Researcher: The target is a DUF3137 domain-containing protein: RENRVFELDKILHLKKKDDTAIFDGLFAKFDFSDTFDSQILVVPRGEFIFGASNLKLLKDSPHLSASFDVYINNLAAAAFLQNKKILENMQTITVNLFGKTELYLGENSLVIGVENSEIFKSALSSQSAKLLESLNKMIEIAKIFAYLKKLGQVE

The starting design is an 85-residue minibinder: MSRRRRRSRRFLVLRFLEEIRKRRRDDDREPPPGPDGEDRFYIEFPYNGRDRVRALEIEGPLDISREDLEEELMDAIREAQRSAR

The two are predicted to dock like this:
């Protein structure tokens, strides 16, 4: 319990030299029993990525490119993103989480970061209901990704 | 300063991934799920209590019910509100 509080504070204070918080928002990690051979990174349009030179911008993602840039490492990732359920759920994440959202799917995990200080800095009961809704949507979407990863690997 | 903010945001995603893997390796408590493991979630978020921003954590199996997820969240919030006294 106290360890959980310290872990987030440690992450938020990793870059303390310029007095800027590294990340102020929700961080979700979903670990899957199956591996994903591709890498997919979704960031808000116009974000500059660093340290990911093996990723290339996906130019023709019609359902995600309006507000996001999508980076992939191979053609299998592009084929995975052609799945209508995947696209619809990625759109749901990016629209319904009330903040700038970054998403990474690769290896055996899905990671989602949502930067939105308004939701998390208000302790009102109505904000906890919105938080619960957002958490439930992320978990449901992670279930869909886990299922579709398994289906795509079987081919 | 816009370039610094862009670099910081990209570092956040990759840094979280790196920190998560580093902690698992250093703690040696739970290896990453493999073909035999269960799907799990781990969620951290800041919670603004009365006087301090606190980090709340919830975790569990991915097949958690909505009711159980709600209970986990509300338990974490109630504990943080009690501790803020």
């Amino acid at each position: 319990r106290e360890n959980r509080v310290f872990e987030l504070d440690k992450i938020l204070h990793l870059k303390k030299k310029d007095d800027t918080a590294i990340f102020d928002g929700l961080f979700a990690k979903f670990d899957f029993s199956d591996t994903f051979d591709s890498q997919i990174l979704v960031v808000p349009r116009g974000e500059f990525i660093f340290g990911a030179s093996n990723l290339k911008l996906l130019k023709d993602s019609p359902h995600l490119s309006a507000s996001f840039d999508v980076y992939i490492n191979n053609l299998a990732a592009a084929a995975f993103l052609q799945n209508k359920k995947i696209l619809e759920n990625m759109q749901t994440i990016t629209v319904n989480l009330f903040g700038k959202t970054e998403l990474y799917l690769g290896e055996n995990s899905l990671v989602i970061g949502v930067e939105n200080s308004e939701i998390f800095k208000s302790a009102l009961s109505s904000q906890s209901a919105k938080l619960l809704e957002s958490l439930n949507k992320m978990i449901e979407i992670a279930k869909i990704f886990a299922y579709l990863k398994k289906l795509g690997q079987v081919e | 300063m816009s370039r610094r903010r862009r670099r910081s945001r990209r570092f956040l995603v990759l840094r979280f991934l790196e920190e998560i893997r580093k902690r698992r390796r250093d703690d040696d408590r739970e290896p990453p799920p493999g073909p035999d493991g269960e799907d799990r979630f781990y969620i951290e978020f800041p919670y603004n209590g009365r006087d301090r921003v606190r980090a709340l954590e919830i975790e569990g199996p991915l097949d958690i019910s909505r009711e159980d997820l709600e209970e986990e969240l509300m338990d974490a919030i109630r504990e943080a509100q009690r501790s803020a006294r």

How does it sit?

Modeller: Its first strand pairs with the target's strand from Phe27 to Asp31. Its first helix lies across the target's sheet, while its second meets target Leu131, Leu132 and Leu135. All structures and binding effects here are computed, not measured.

Researcher: What does the binder variant Y42F/Y47E do?

Modeller: Tyr42 pairs backbones with target Lys29, and Tyr47 grazes target Phe120 and Ala123. The variant ranks worse. The pairing survives, but the binder shifts and its Arg10 loses a salt bridge to target Glu47, which may contribute.

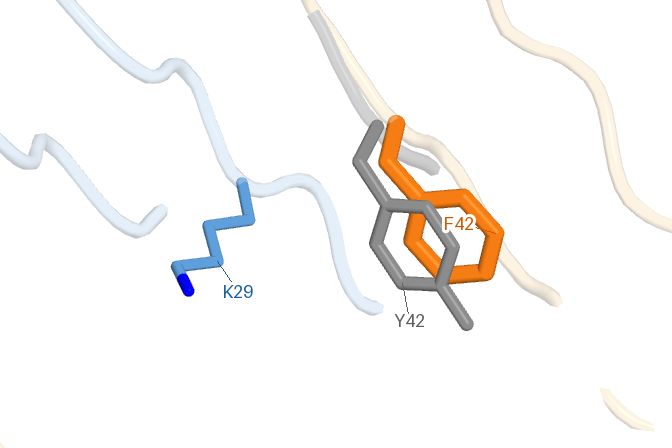
Y42F beside target Lys29, with the old side chain gray, the new one orange and target residues blue. These views use one predicted model apiece and draw its polar contacts as dashes; the text goes by what most predictions agree on, which may be fewer bonds.

Researcher: And R21H/E44M?

Modeller: Arg21 brushes target Glu107, and Glu44 pairs backbones with target Phe27. Predicted binding is essentially unchanged. Met44 adds packing against target Phe6 and Phe27, perhaps offset by contacts lost elsewhere. The start remains the running best.

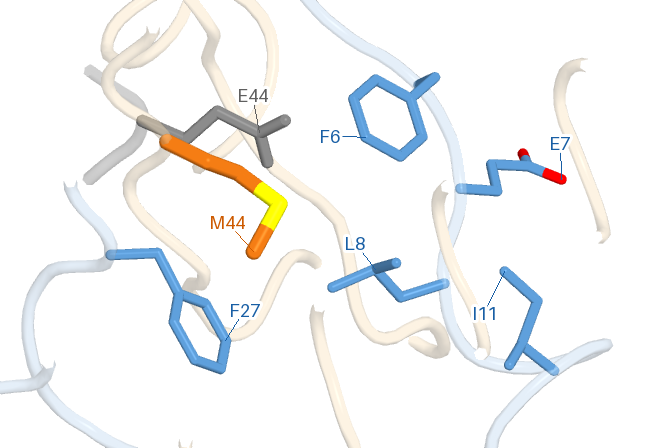
E44M near target Phe6 and Phe27.

Researcher: What about R10Y/E38W?

Modeller: Arg10 has its salt bridge and a hydrogen bond to target Phe48's backbone; Glu38 skims target Asp31. Predicted binding is much weaker. Tyr10 moves to target Leu41 and Tyr104, and Trp38 finds no lasting partner. Losing arginine's polar contacts may matter.

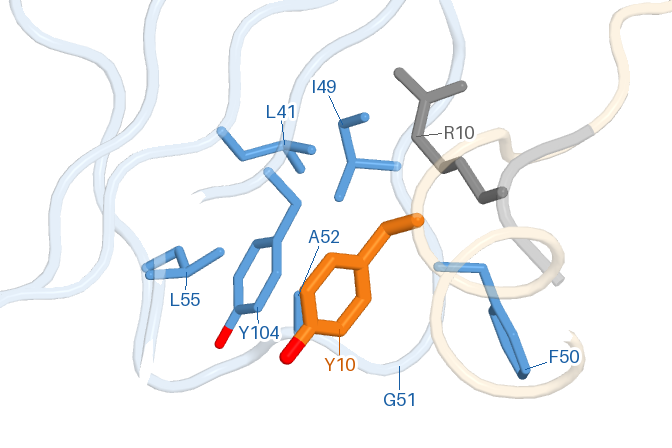
R10Y near target Leu41 and Tyr104, with the old binder overlaid on the new pose.

Researcher: How does E30R/F45I fare?

Modeller: Glu30 has no stable contact, while Phe45 rests against target Leu26, Phe120 and Leu131. Predicted affinity increases, making this the running best. Ile45 keeps those partners and adds target Ile119; Arg30 stays free. As the binder shifts, its Arg21 and Arg24 form salt bridges to target Asp9 and Glu107, respectively. Compact isoleucine may fit this hydrophobic patch better, though neither mutation is tested alone.

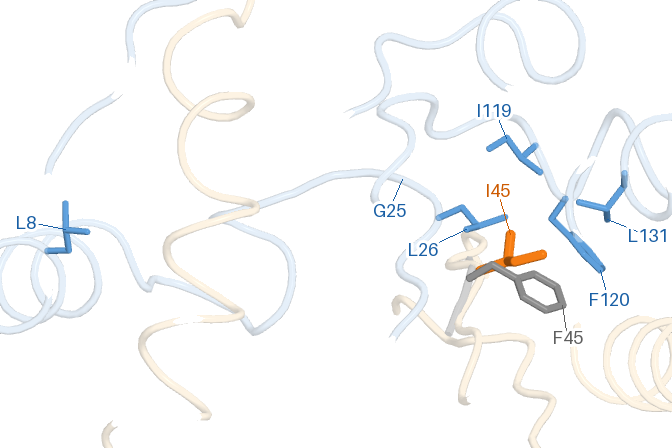
F45I among target Leu26, Ile119, Phe120 and Leu131.

Researcher: Building on that, L17M/I45M?

Modeller: Leu17 now grazes target Leu8, and Ile45 occupies that patch. The predicted effect is negative. Met17 makes only faint contact, and Met45 loses target Ile119. Flexible methionine may fill the patch less snugly.

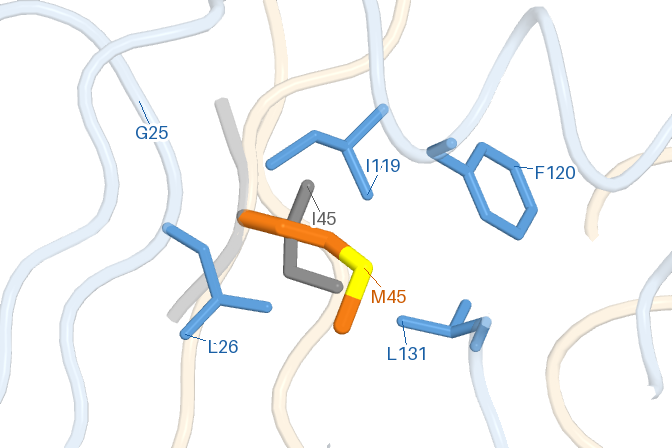
I45M among target Leu26, Ile119 and Phe120.

Researcher: What happens with R21E/R40Y?

Modeller: Arg21 bridges to target Asp9, and Arg40 pairs backbones with target Asp31. This is predicted to bind worse. Tyr40 preserves the pairing, but the bridges from binder positions 21 and 24 disappear. Glutamate plausibly suits the acidic neighbor poorly.

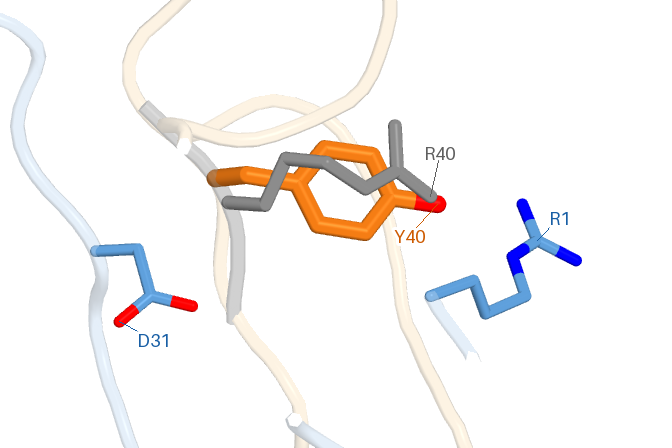
R40Y beside target Arg1 and Asp31.

Researcher: And R10P/F41V?

Modeller: Arg10 now only skims target Glu47 and Phe48, while Phe41 lies against target Phe30 and Ile139. Predicted affinity decreases sharply. Val41 no longer reaches Ile139, and the binder shifts. Proline may also disrupt the first helix.

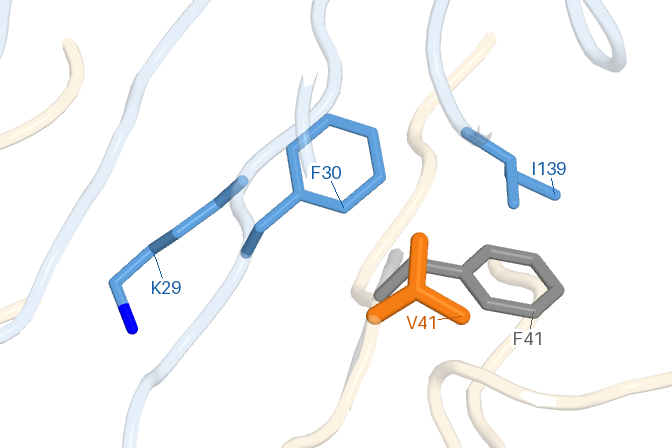
F41V near target Phe30 and Ile139.

Researcher: What of R5N/I45E?

Modeller: Arg5 has no lasting partner; Ile45 sits in the patch around target Leu26. The variant ranks far worse. Neither new residue holds a contact, and the binder adopts a different pose, probably because burying a charge among hydrophobic side chains is costly.

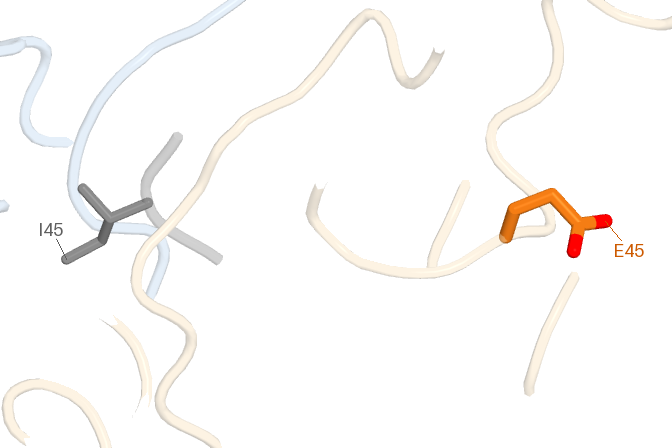
I45E with the old binder overlaid on the new pose and no target residue near enough to draw.

Researcher: In the second helix, L73Y/Q81L?

Modeller: Leu73 meets target Leu131, Leu132 and Leu135, and Gln81 meets target Leu124. The predicted effect is about neutral. Those contacts persist and Tyr73 hydrogen-bonds to target Ser128, perhaps balancing the loss of the binder's Arg21 and Arg24 bridges. Neither mutation is kept.

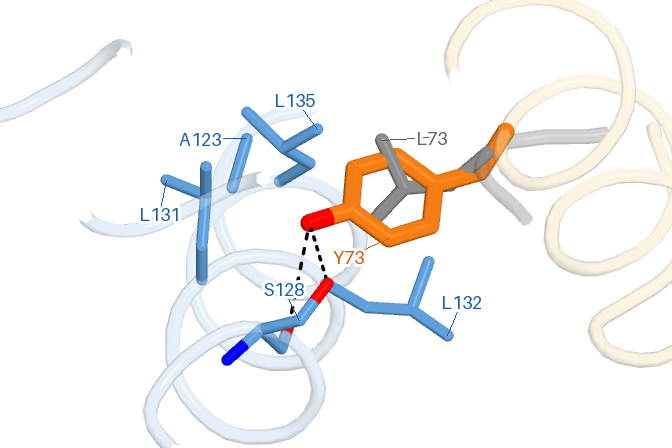
L73Y beside target Ser128, Leu131, Leu132 and Leu135.

Researcher: How about L12R/I58L?

Modeller: Binder Leu12 lightly touches target Glu102, as Ile58 does target Leu135. Predicted binding is stronger, and both mutations join the running best. Arg12 forms salt bridges with target Glu47 and Glu115 and lies along target Lys100 and Glu102, while Leu58 stays peripheral. Matching this acidic cluster is a plausible reason, although Leu58 could contribute.

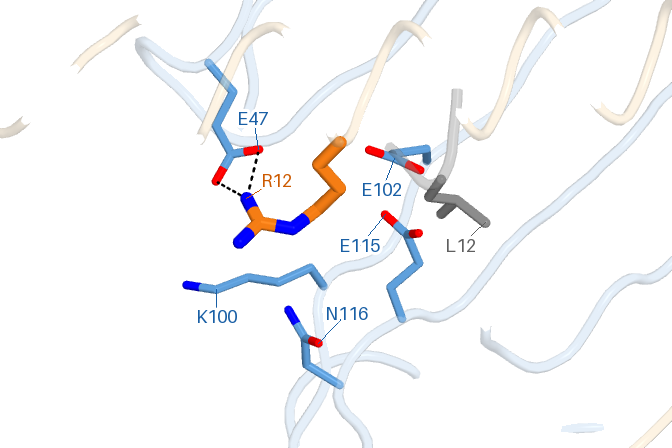
L12R among target Glu47, Glu102 and Glu115, with the old binder overlaid on the new pose.

Researcher: From there, L17R/R40Y?

Modeller: Leu17 now rests against target Leu12 and Leu41; Arg40 still pairs with target Asp31. Predicted affinity decreases. The pairing holds, but Arg17 trades both leucines for target Tyr104, suggesting that charge suits their surface poorly.

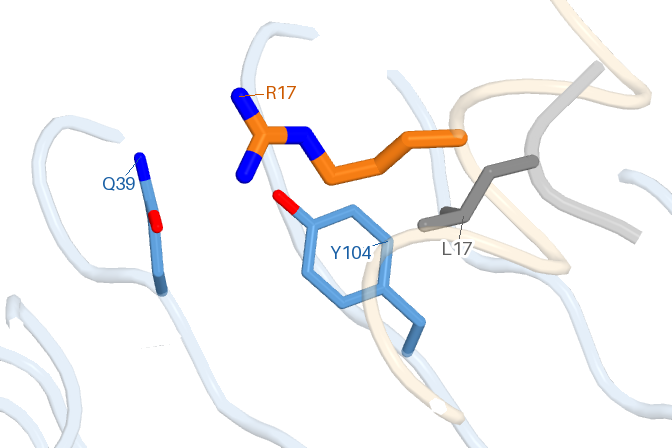
L17R near target Gln39 and Tyr104, with the old binder overlaid on the new pose.

Researcher: And L14Y/F16Y?

Modeller: Leu14 brushes target Leu12, while Phe16 nestles against target Phe23 and the sheet around Tyr104 and Val111. This ranks worse. Tyr14 reaches target Leu41, but Tyr16 moves toward target Ile11, Ile22 and Phe27. The original site may not accommodate an added hydroxyl.

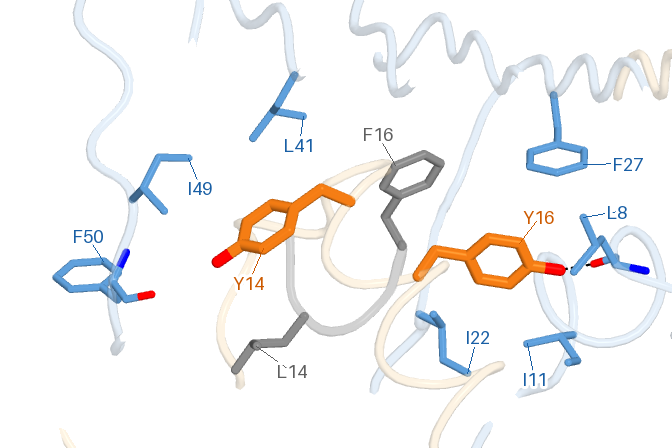
L14Y/F16Y near target Ile11, Ile22, Phe27 and Leu41, with the old binder overlaid on the new pose.

Researcher: What does L17R/N48R do?

Modeller: Leu17 contacts the two target leucines, and Asn48 grazes target Phe120 and Lys121. Predicted binding is weaker. Arg17 only skims target Tyr104, and Arg48 has no stable partner. Lost hydrophobic packing is again a likely cost.

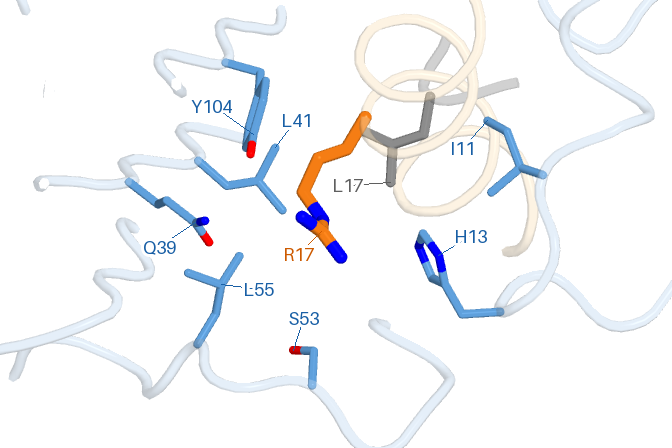
L17R near target Leu41 and Tyr104.

Researcher: What about E19N/F41L?

Modeller: Glu19 lies against target Phe23 and Phe27, and Phe41 against target Phe30. The predicted effect is negative. Asn19 loses Phe27, while Leu41 keeps Phe30 and gains target Ile139. These mixed changes leave the cause unclear.

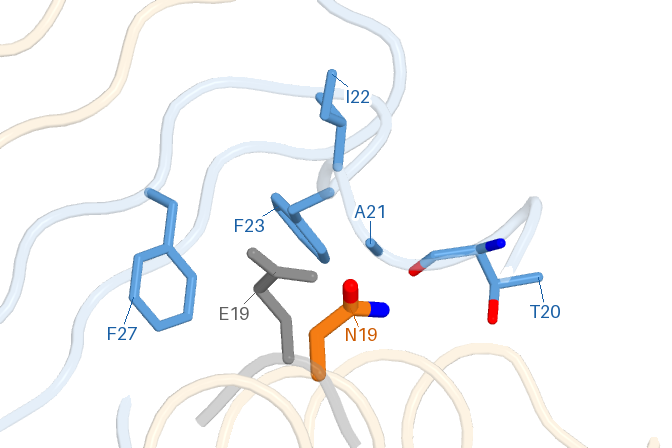
E19N beside target Phe23 and Phe27.

Researcher: And F41N/L56Q?

Modeller: Phe41 meets target Phe30, and Leu56 brushes target Leu124. The variant ranks far worse. No reliable arrangement emerges, so its contacts cannot be read. Making both residues polar may undermine the interface or the binder's fold.

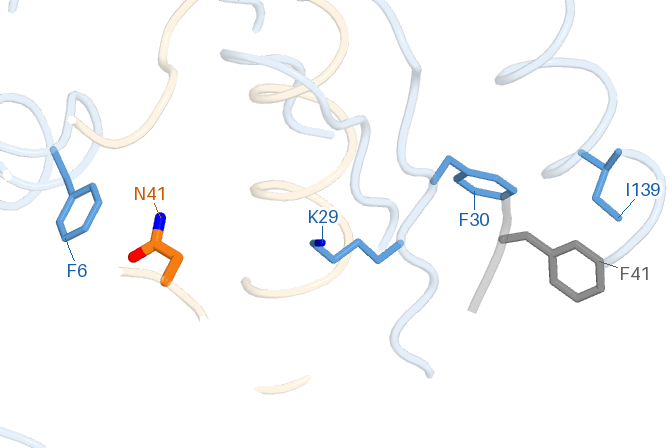
F41N near target Phe30 and Ile139, with the variant overlaid on the earlier pose.

Researcher: How does I43V/E70T fare?

Modeller: Ile43 contacts target Leu26, Ala28 and Leu135; Glu70 contacts target Leu132. Predicted affinity decreases greatly. Thr70 keeps its partner, but Val43 loses Leu26, and binder Arg12 loses its bridge to target Glu47. Isoleucine's extra carbon may help seat the strand.

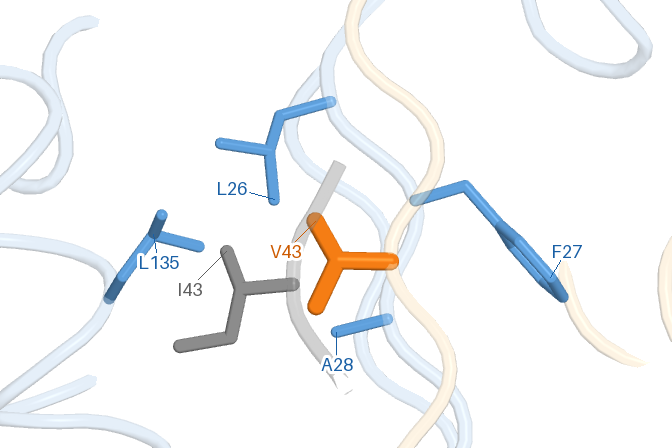
I43V among target Leu26, Ala28 and Leu135.

Researcher: And L17I/I43R?

Modeller: Leu17 touches target Leu12 and Leu41, and Ile43 fills the site around target Ala28. This is predicted to bind far worse. The binder sits differently, with Ile17 merely grazing target Ile22 and Arg43 target Leu12. That nonpolar site probably cannot house a long, charged arginine.

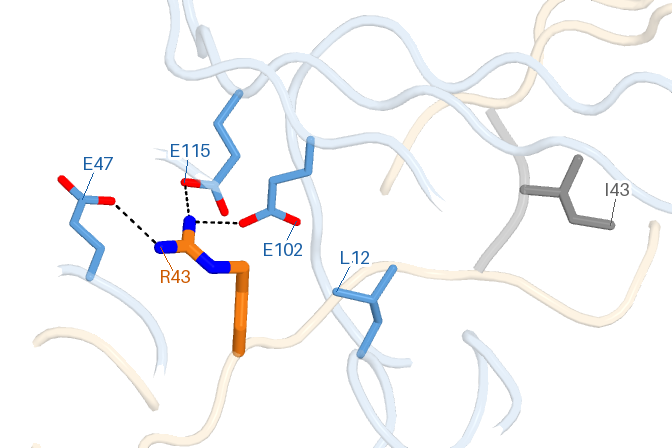
I43R near target Leu12, Glu47, Glu102 and Glu115, with the old binder overlaid on the new pose.

Researcher: Which design is best overall?

Modeller: The one carrying L12R/E30R/F45I/I58L, which ranks far better than the start and has a confidently predicted interface: MSRRRRRSRRFRVLRFLEEIRKRRRDDDRRPPPGPDGEDRFYIEIPYNGRDRVRALELEGPLDISREDLEEELMDAIREAQRSAR

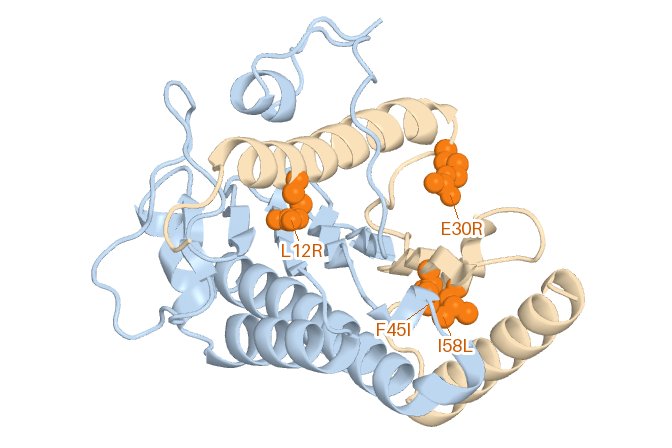
The final complex, with the target pale blue, the binder pale orange and the side chains changed from the start as orange spheres.

Researcher: So what does this target want from a binder?

Modeller: The predictions favor a strand that pairs with the target's sheet through the backbones of binder positions 40, 42 and 44. Alternating with these, they favor closely fitting hydrophobic side chains: Phe41, Ile43 and Ile45. Binder Leu69 and Leu73 extend that surface onto the target's helix.

On the binder's first helix, they favor Phe16 against the sheet, Leu17 against the target's leucines, and arginines at 12, 21 and 24 facing acidic residues.

They disfavor charge at binder positions 17, 43 and 45, smaller side chains at 41 and 43, tyrosine at 16, and proline or tyrosine at 10. Since the mutations all come in pairs, each preference remains an inference.